The starting design is a 126-residue nanobody with no well-defined pose on its target, a bacterial molybdopterin synthase sulfur carrier subunit. All structures and changes in binding described here are computed, not measured.

Target: MMSKIRTTIKFFASMKDAIGERERTVLLPEGSNVDYILKDLKNQYPKLAKMIDCSFIALNEEYALKHTLLKEGDSLAIIPPVSGG

Starting design: QVQLVESGGGLVQAGGSLRLSCAVSGRTSSIVSVGWFRQAPGKEREFVAGIGWRGGSTYVADSAKGRFTISRDNAKNSVYLQMDSLKPEDTALYYCAALRIRRDDDGDEEDALVYWGQGTQVTVSS

Predicted structure:
Amino acid sequence: MMSKIRTTIKFFASMKDAIGERERTVLLPEGSNVDYILKDLKNQYPKLAKMIDCSFIALNEEYALKHTLLKEGDSLAIIPPVSGG
Amino acid sequence: QVQLVESGGGLVQAGGSLRLSCAVSGRTSSIVSVGWFRQAPGKEREFVAGIGWRGGSTYVADSAKGRFTISRDNAKNSVYLQMDSLKPEDTALYYCAALRIRRDDDGDEEDALVYWGQGTQVTVSS
């Protein structure tokens, strides 16, 4: 029980449209990082792999590293490139 | 609409320094974070550093820790990347990006958008 953490994944723009969800709450093993979520999503949605790789990733509304460890209650946003070039 | 203009790139010898600037203009009130990304030829775009727009944390990628520093000047609506101890591996096109998040009047919906600049070239010679 204490070895799991809850994280909310938020999907925006074309990512939201492709997955059909605005957000998803997941239970993850303690010690999971941002890359764990990204890899899991690419496995679920192989056709979105490029979109996910090119997306802006924000943790709690700040830029995030792929190696950043997740903690209880974290919010991860996946925002595909849709403007600005 | 938000515009980002990068400047400060150029050619520099290894071990040298450059300071990149990102001027943010337009409707900046809903910007929450600004960051720097880079893309070297034949490689994927990668995160370099980020900073909260009205405070908050700074983040620096492992490849740049101890060498690069991100800072903000709110009076000039600008974000800076100070790059010291430059290496040939730092050669890339450097992009500024601004994350906008806005909630509607209901408070139930979030709208997020990333604005990207056109980039500024940094070339580090050995």

Residues are numbered sequentially along each chain, not by an antibody scheme.

## Variant 1

With asparagine in place of binder Ser33 in CDR1, and lysines in place of Leu99 and Ile101 in CDR3, predicted affinity is lower. Neither design is placed reliably enough for contacts to explain why, and the starting design stays.

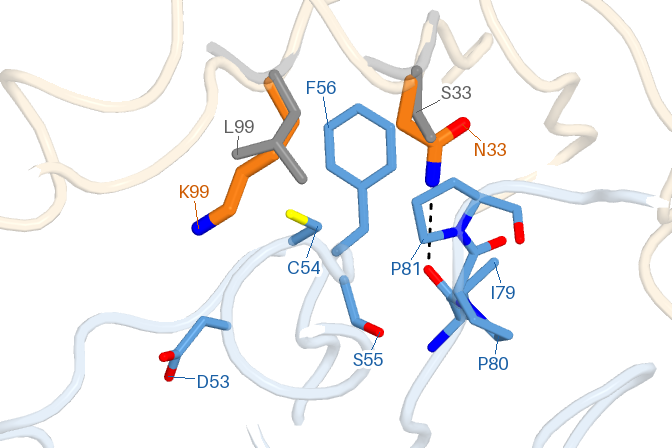
Lys99 and Asn33 (orange) replace leucine and serine (gray) near target Phe56 and Ile79 (blue), with the old binder laid onto the new pose. Here and below, any dashes link polar atoms that lie close in one sampled model; the text goes by what most predictions agree on, which may be fewer bonds.

## Variant 2

Leucine in place of Ala112, in CDR3, lowers predicted affinity. The pose remains uncertain, so the loss cannot be traced to a contact. Alanine is retained.

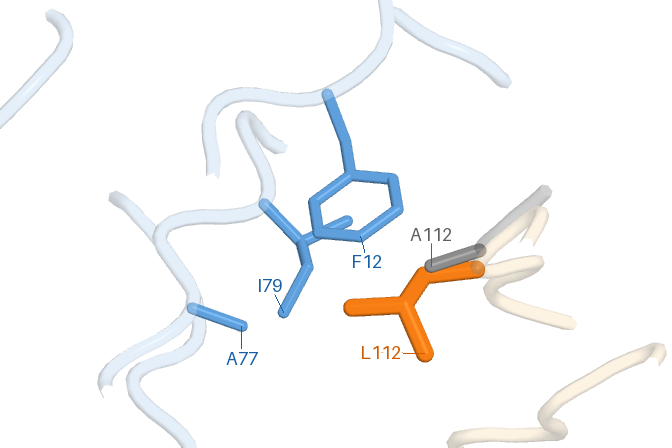
Leucine in place of Ala112, with target Phe12, Ala77 and Ile79.

## Variant 3

Arginine in place of Gly52, in CDR2, raises predicted affinity. The binder now adopts a defined pose, in which Arg52 forms salt bridges with target Glu61 and Glu62, rests against Glu62 and hydrogen-bonds to the Asn60 backbone. A long, positive side chain plausibly anchors this acidic loop as glycine cannot. This becomes the best design so far.

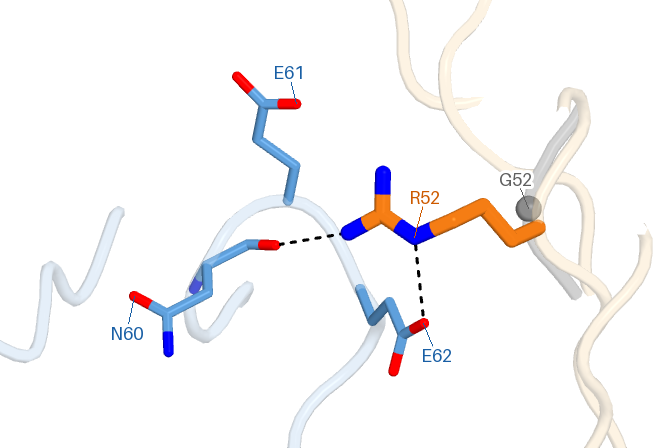
Arginine in place of Gly52, with target Asn60, Glu61 and Glu62.

## Variant 4

Three CDR3 mutations, tyrosine in place of Leu99, glutamine in place of Glu110 and methionine in place of Ala112, give much lower predicted affinity. The defined pose is lost. Beforehand, Leu99 lies against target Phe56 and Glu61, Glu110 pairs with target Lys10, and Ala112 meets target Phe12 and Ile79. Added bulk or the missing charge could be responsible, and all three are dropped.

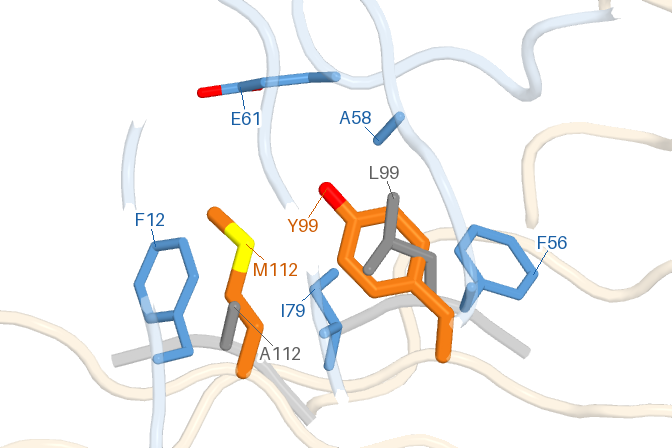
Tyrosine in place of Leu99 and methionine in place of Ala112, with target Phe12, Phe56, Glu61 and Ile79.

## Variant 5

With leucine in place of Val32 (CDR1), arginine in place of Tyr59 (CDR2) and histidine in place of Leu113 (CDR3), predicted affinity is essentially unchanged. Leu32 still meets target Glu61, Arg59 gains a salt bridge to target Glu62, and His113 settles against target Val82. However, binder Ile101 and Glu110 lose their packing against Glu61 and Lys10, respectively. Gains and losses may cancel, and the set is not kept.

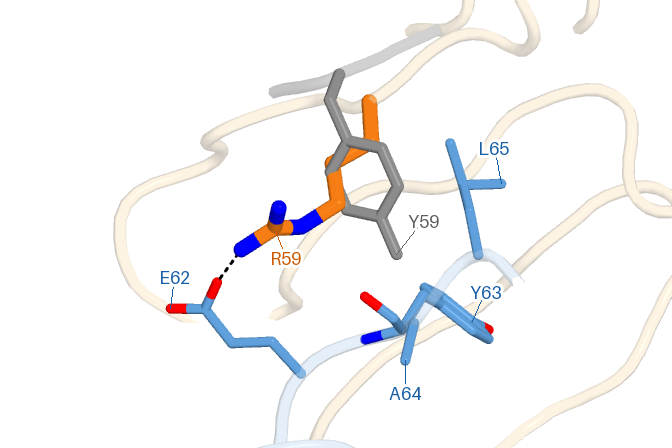
Arginine in place of Tyr59, with target Glu62, Tyr63 and Leu65.

## Variant 6

Phenylalanine in place of binder Arg52, valine in place of Ile101 and asparagine in place of Asp108 lower predicted affinity sharply. No reliable pose remains. Removing the Arg52 salt bridges is a likely cause, but Ile101 also contacts target Glu61, and Asp108 has a backbone hydrogen bond with target Arg22, so the effects cannot be separated.

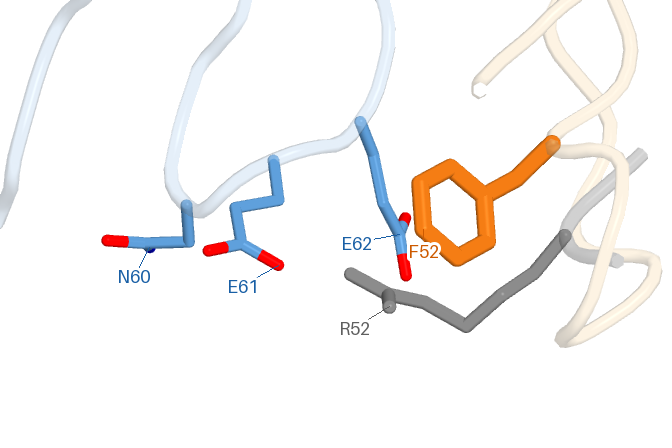
Phenylalanine in place of Arg52, with target Asn60, Glu61 and Glu62.

## Variant 7

Alanine in place of binder Ser33 makes predicted affinity much lower and leaves the pose uncertain. Serine only grazes target Glu61, Glu62 and Tyr63, so its contacts do not explain so large a loss. Its hydroxyl may matter beside this polar loop.

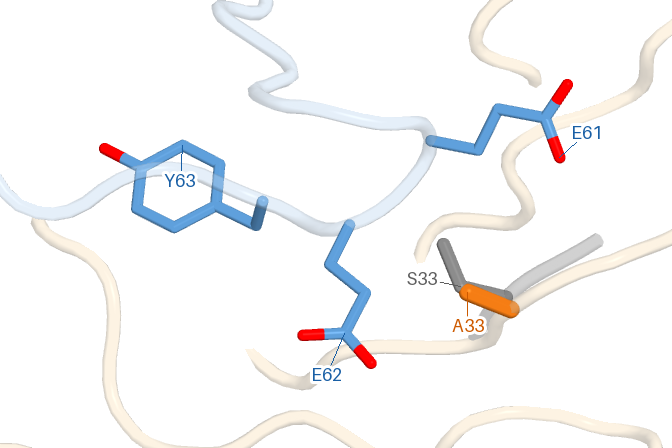
Alanine in place of Ser33, laid onto the earlier pose, with target Glu61, Glu62 and Tyr63.

## Variant 8

With valines in place of Leu99 and Asp108, and serine in place of Asp111, all in CDR3, predicted affinity is far lower. The binder again lacks a settled position. Asp111 has only marginal contact with target Phe12, whereas shortening Leu99 could weaken packing against target Phe56 and Glu61. No mutation is isolated, and variant 3 remains the best design so far.

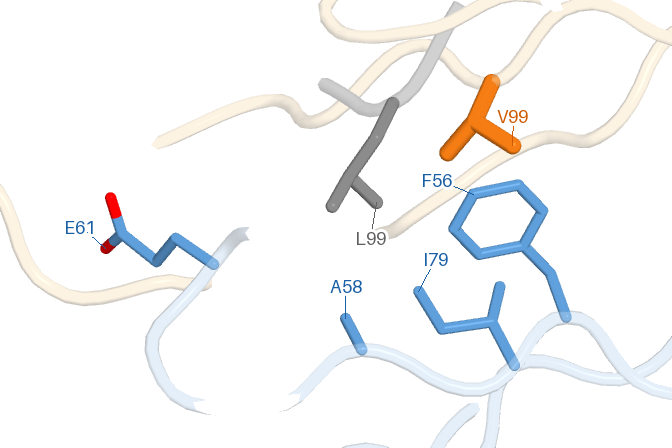
Valine in place of Leu99, with target Phe56, Ala58, Glu61 and Ile79.

## Variant 9

On its own, arginine in place of binder Tyr59 gives much higher predicted affinity. It gives up tyrosine's packing against target Tyr63 and Leu65, but keeps the hydrogen bond to the Tyr63 backbone and adds a salt bridge to Glu62. Binder Ser33 and Trp116 also gain contact with target Glu62 and Phe56, respectively. The acidic loop appears to reward another positive charge, and the mutation is carried forward with Arg52.

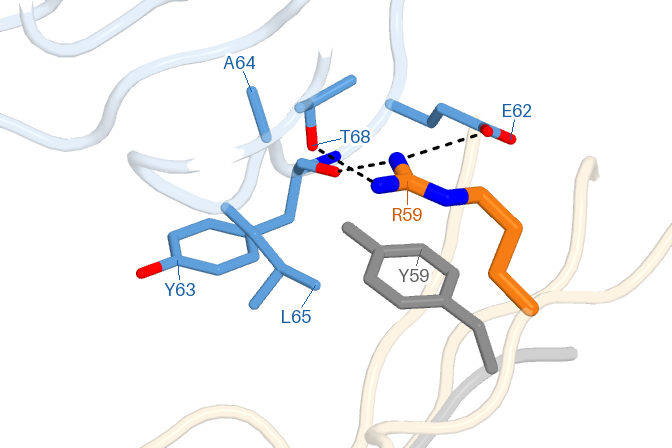
Arginine in place of Tyr59, with target Glu62, Tyr63, Leu65 and Thr68.

## Variant 10

Tyrosine in place of Ser33, serine in place of Arg54 (CDR2) and glutamine in place of Glu109 (CDR3) lower predicted affinity greatly. Tyr33 reaches target Phe56 and Tyr63 but lacks serine's hydrogen bond to the Glu61 backbone. Gln109 meets target Arg22, while position 54 has no stable contact before or after. Despite gains elsewhere, binder Arg52 loses its hydrogen bond to Asn60 and Arg59 its salt bridge to Glu62, which may explain the drop. The set is discarded.

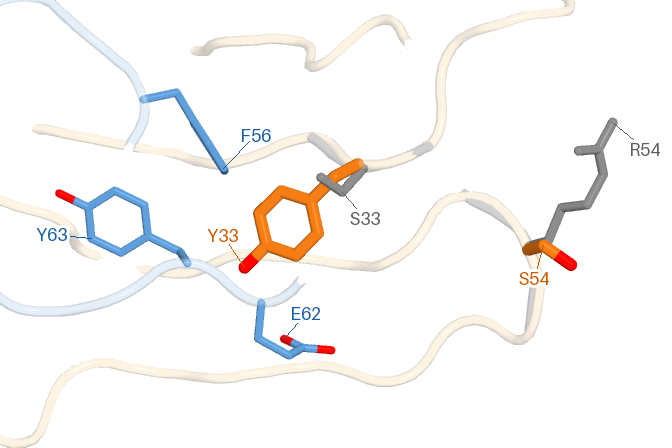
Tyrosine in place of Ser33 and serine in place of Arg54, with target Phe56, Glu62 and Tyr63 and the old binder laid onto the new pose.

## Variant 11

When tyrosine in place of binder Ser33 is the only mutation, predicted affinity is lower. The ring lies against target Phe56, Glu62 and Tyr63, but the hydrogen bond to the Glu61 backbone disappears, as does the packing of binder Trp116 against Phe56. The new contacts apparently do not repay these losses, and serine stays.

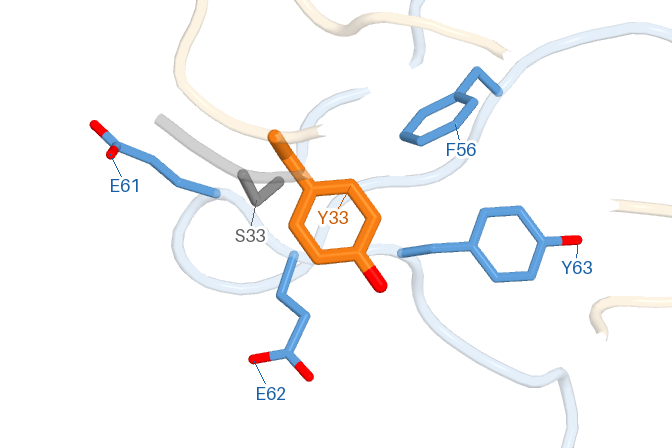
Tyrosine in place of Ser33, with target Phe56, Glu61, Glu62 and Tyr63.

## Variant 12

Glutamine in place of binder Glu109 leaves predicted affinity about level. Glutamate only brushes target Lys16 and Arg22, and glutamine makes no lasting contact, suggesting a peripheral position. The mutation is not adopted.

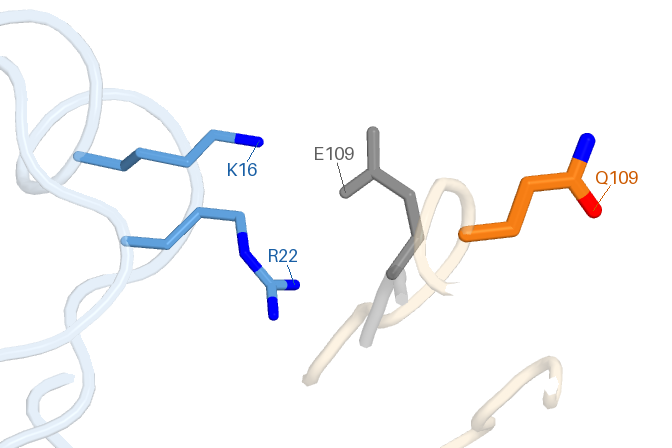
Glutamine in place of Glu109, with target Lys16 and Arg22.

## Variant 13

Glycine in place of binder Ala112 results in lower predicted affinity. Alanine's methyl group sits against target Phe12 and Ile79, which glycine scarcely reaches, and binder Ser33 loses its packing against Glu62. Together with the earlier leucine result, this suggests that a small nonpolar side chain suits the site.

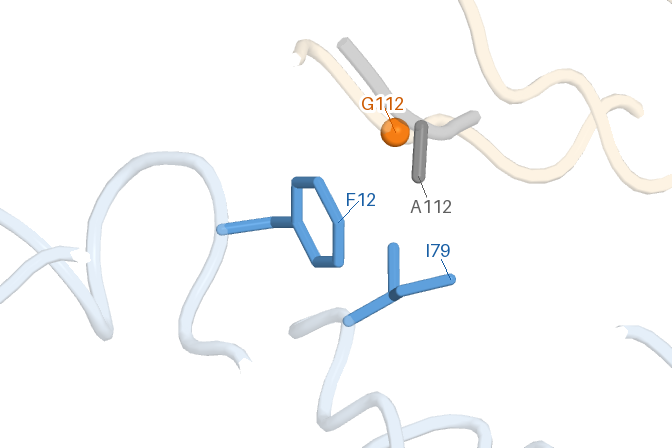
Glycine in place of Ala112, with target Phe12 and Ile79.

## Variant 14

With histidine in place of binder Leu113, predicted affinity holds steady. Contact with target Val82 increases, but binder Ser33 and Phe47 lose packing against Glu62 and Leu65, respectively. Variant 9 remains the best design so far. Variant 5 differs from the present one only by Leu32, which implies that this larger residue offsets the benefit of Arg59 there.

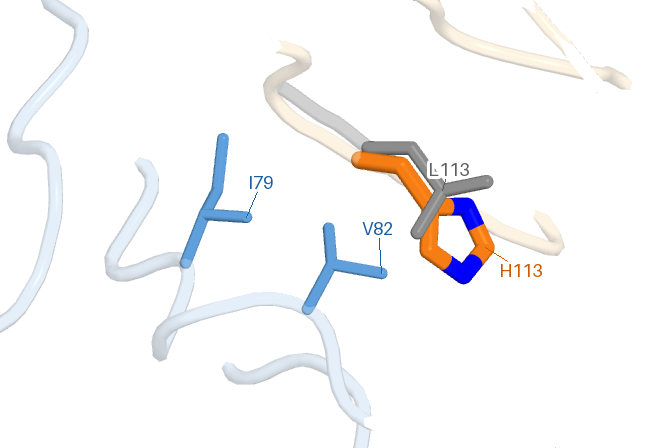
Histidine in place of Leu113, with target Ile79 and Val82.

## Variant 15

Together, tyrosine in place of binder Ser33, glutamine in place of Glu109 and arginine in place of Leu113 give higher predicted affinity. Tyr33 again trades a backbone hydrogen bond for contact with target Phe56 and Tyr63, Gln109 skims target Arg22, and Arg113 lies against target Val82, which leucine hardly reaches. Binder Val32 loses contact with Glu61. Since neither Tyr33 nor Gln109 helps alone, Arg113 or its interplay with them probably supplies the gain. All three are carried forward.

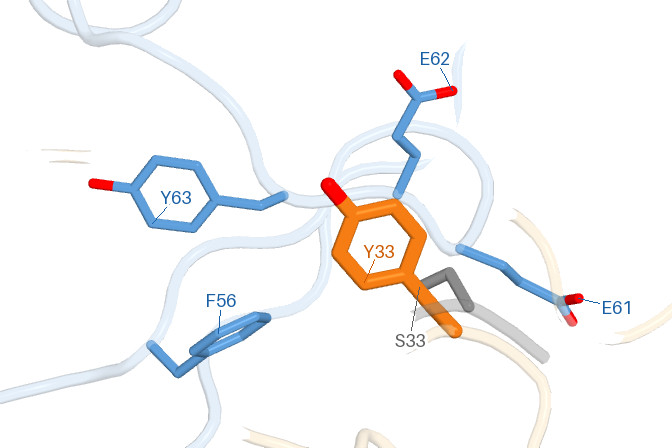
Tyrosine in place of Ser33, beside target Phe56, Glu61, Glu62 and Tyr63.

## Variant 16

Glutamine in place of binder Tyr33 lowers predicted affinity. It keeps contact with target Glu62 and adds a hydrogen bond to the Tyr63 backbone, but no longer packs against Phe56 or Tyr63. In this background the aromatic contacts seem to be worth more, and tyrosine stays.

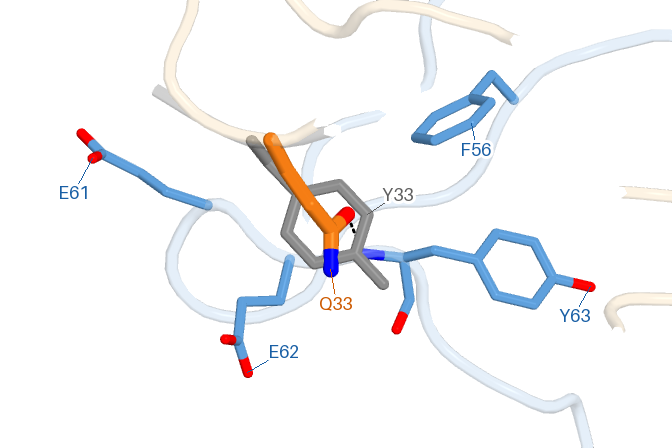
Glutamine in place of Tyr33, with target Phe56, Glu61, Glu62 and Tyr63.

## The resulting design

Variant 15 is the best overall, with a confidently modelled interface and much higher predicted affinity than the start. It carries the new residues Tyr33, Arg52, Arg59, Gln109 and Arg113.

Final design: QVQLVESGGGLVQAGGSLRLSCAVSGRTSSIVYVGWFRQAPGKEREFVAGIRWRGGSTRVADSAKGRFTISRDNAKNSVYLQMDSLKPEDTALYYCAALRIRRDDDGDQEDARVYWGQGTQVTVSS

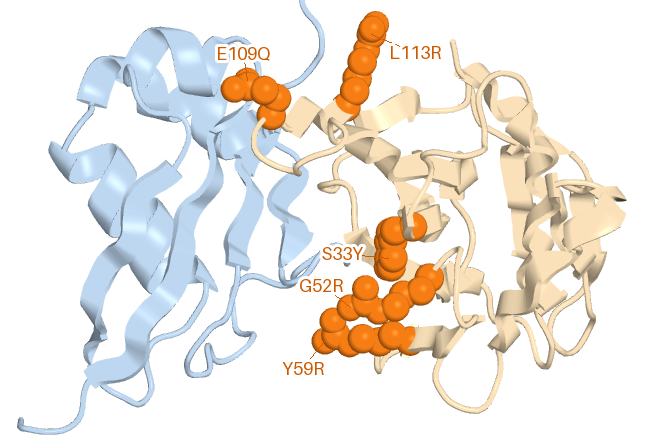
The final complex, with the target pale blue, the binder pale orange and side chains that differ from the start as orange spheres.

## What the target favors

The predictions favor positive charge facing the target's Glu61–Glu62 loop. Arginines at binder positions 52 and 59 each help as single mutations, although Arg59 is not among the final model's main contacts. Binder Arg103 also pairs with Glu61, though it sits near the like charge of target Lys10, the partner of binder Glu110.

Nonpolar packing carries much of the rest. Binder Tyr33, Val114 and framework Phe37 and Phe47 cover the surface formed by target Phe56, Tyr63, Leu65 and Ile79, while binder Leu99 and Ile101 rest against Glu61. Alanine is favored at binder position 112, facing target Phe12 and Ile79. Position 33 depends on context: serine beats alanine or tyrosine in single mutations, and tyrosine features in a gain only alongside Gln109 and Arg113.

On the binder, the predictions argue against enlarging or shrinking Ala112, enlarging Val32, and making combined mutations that replace Arg52, Leu99 or Glu110.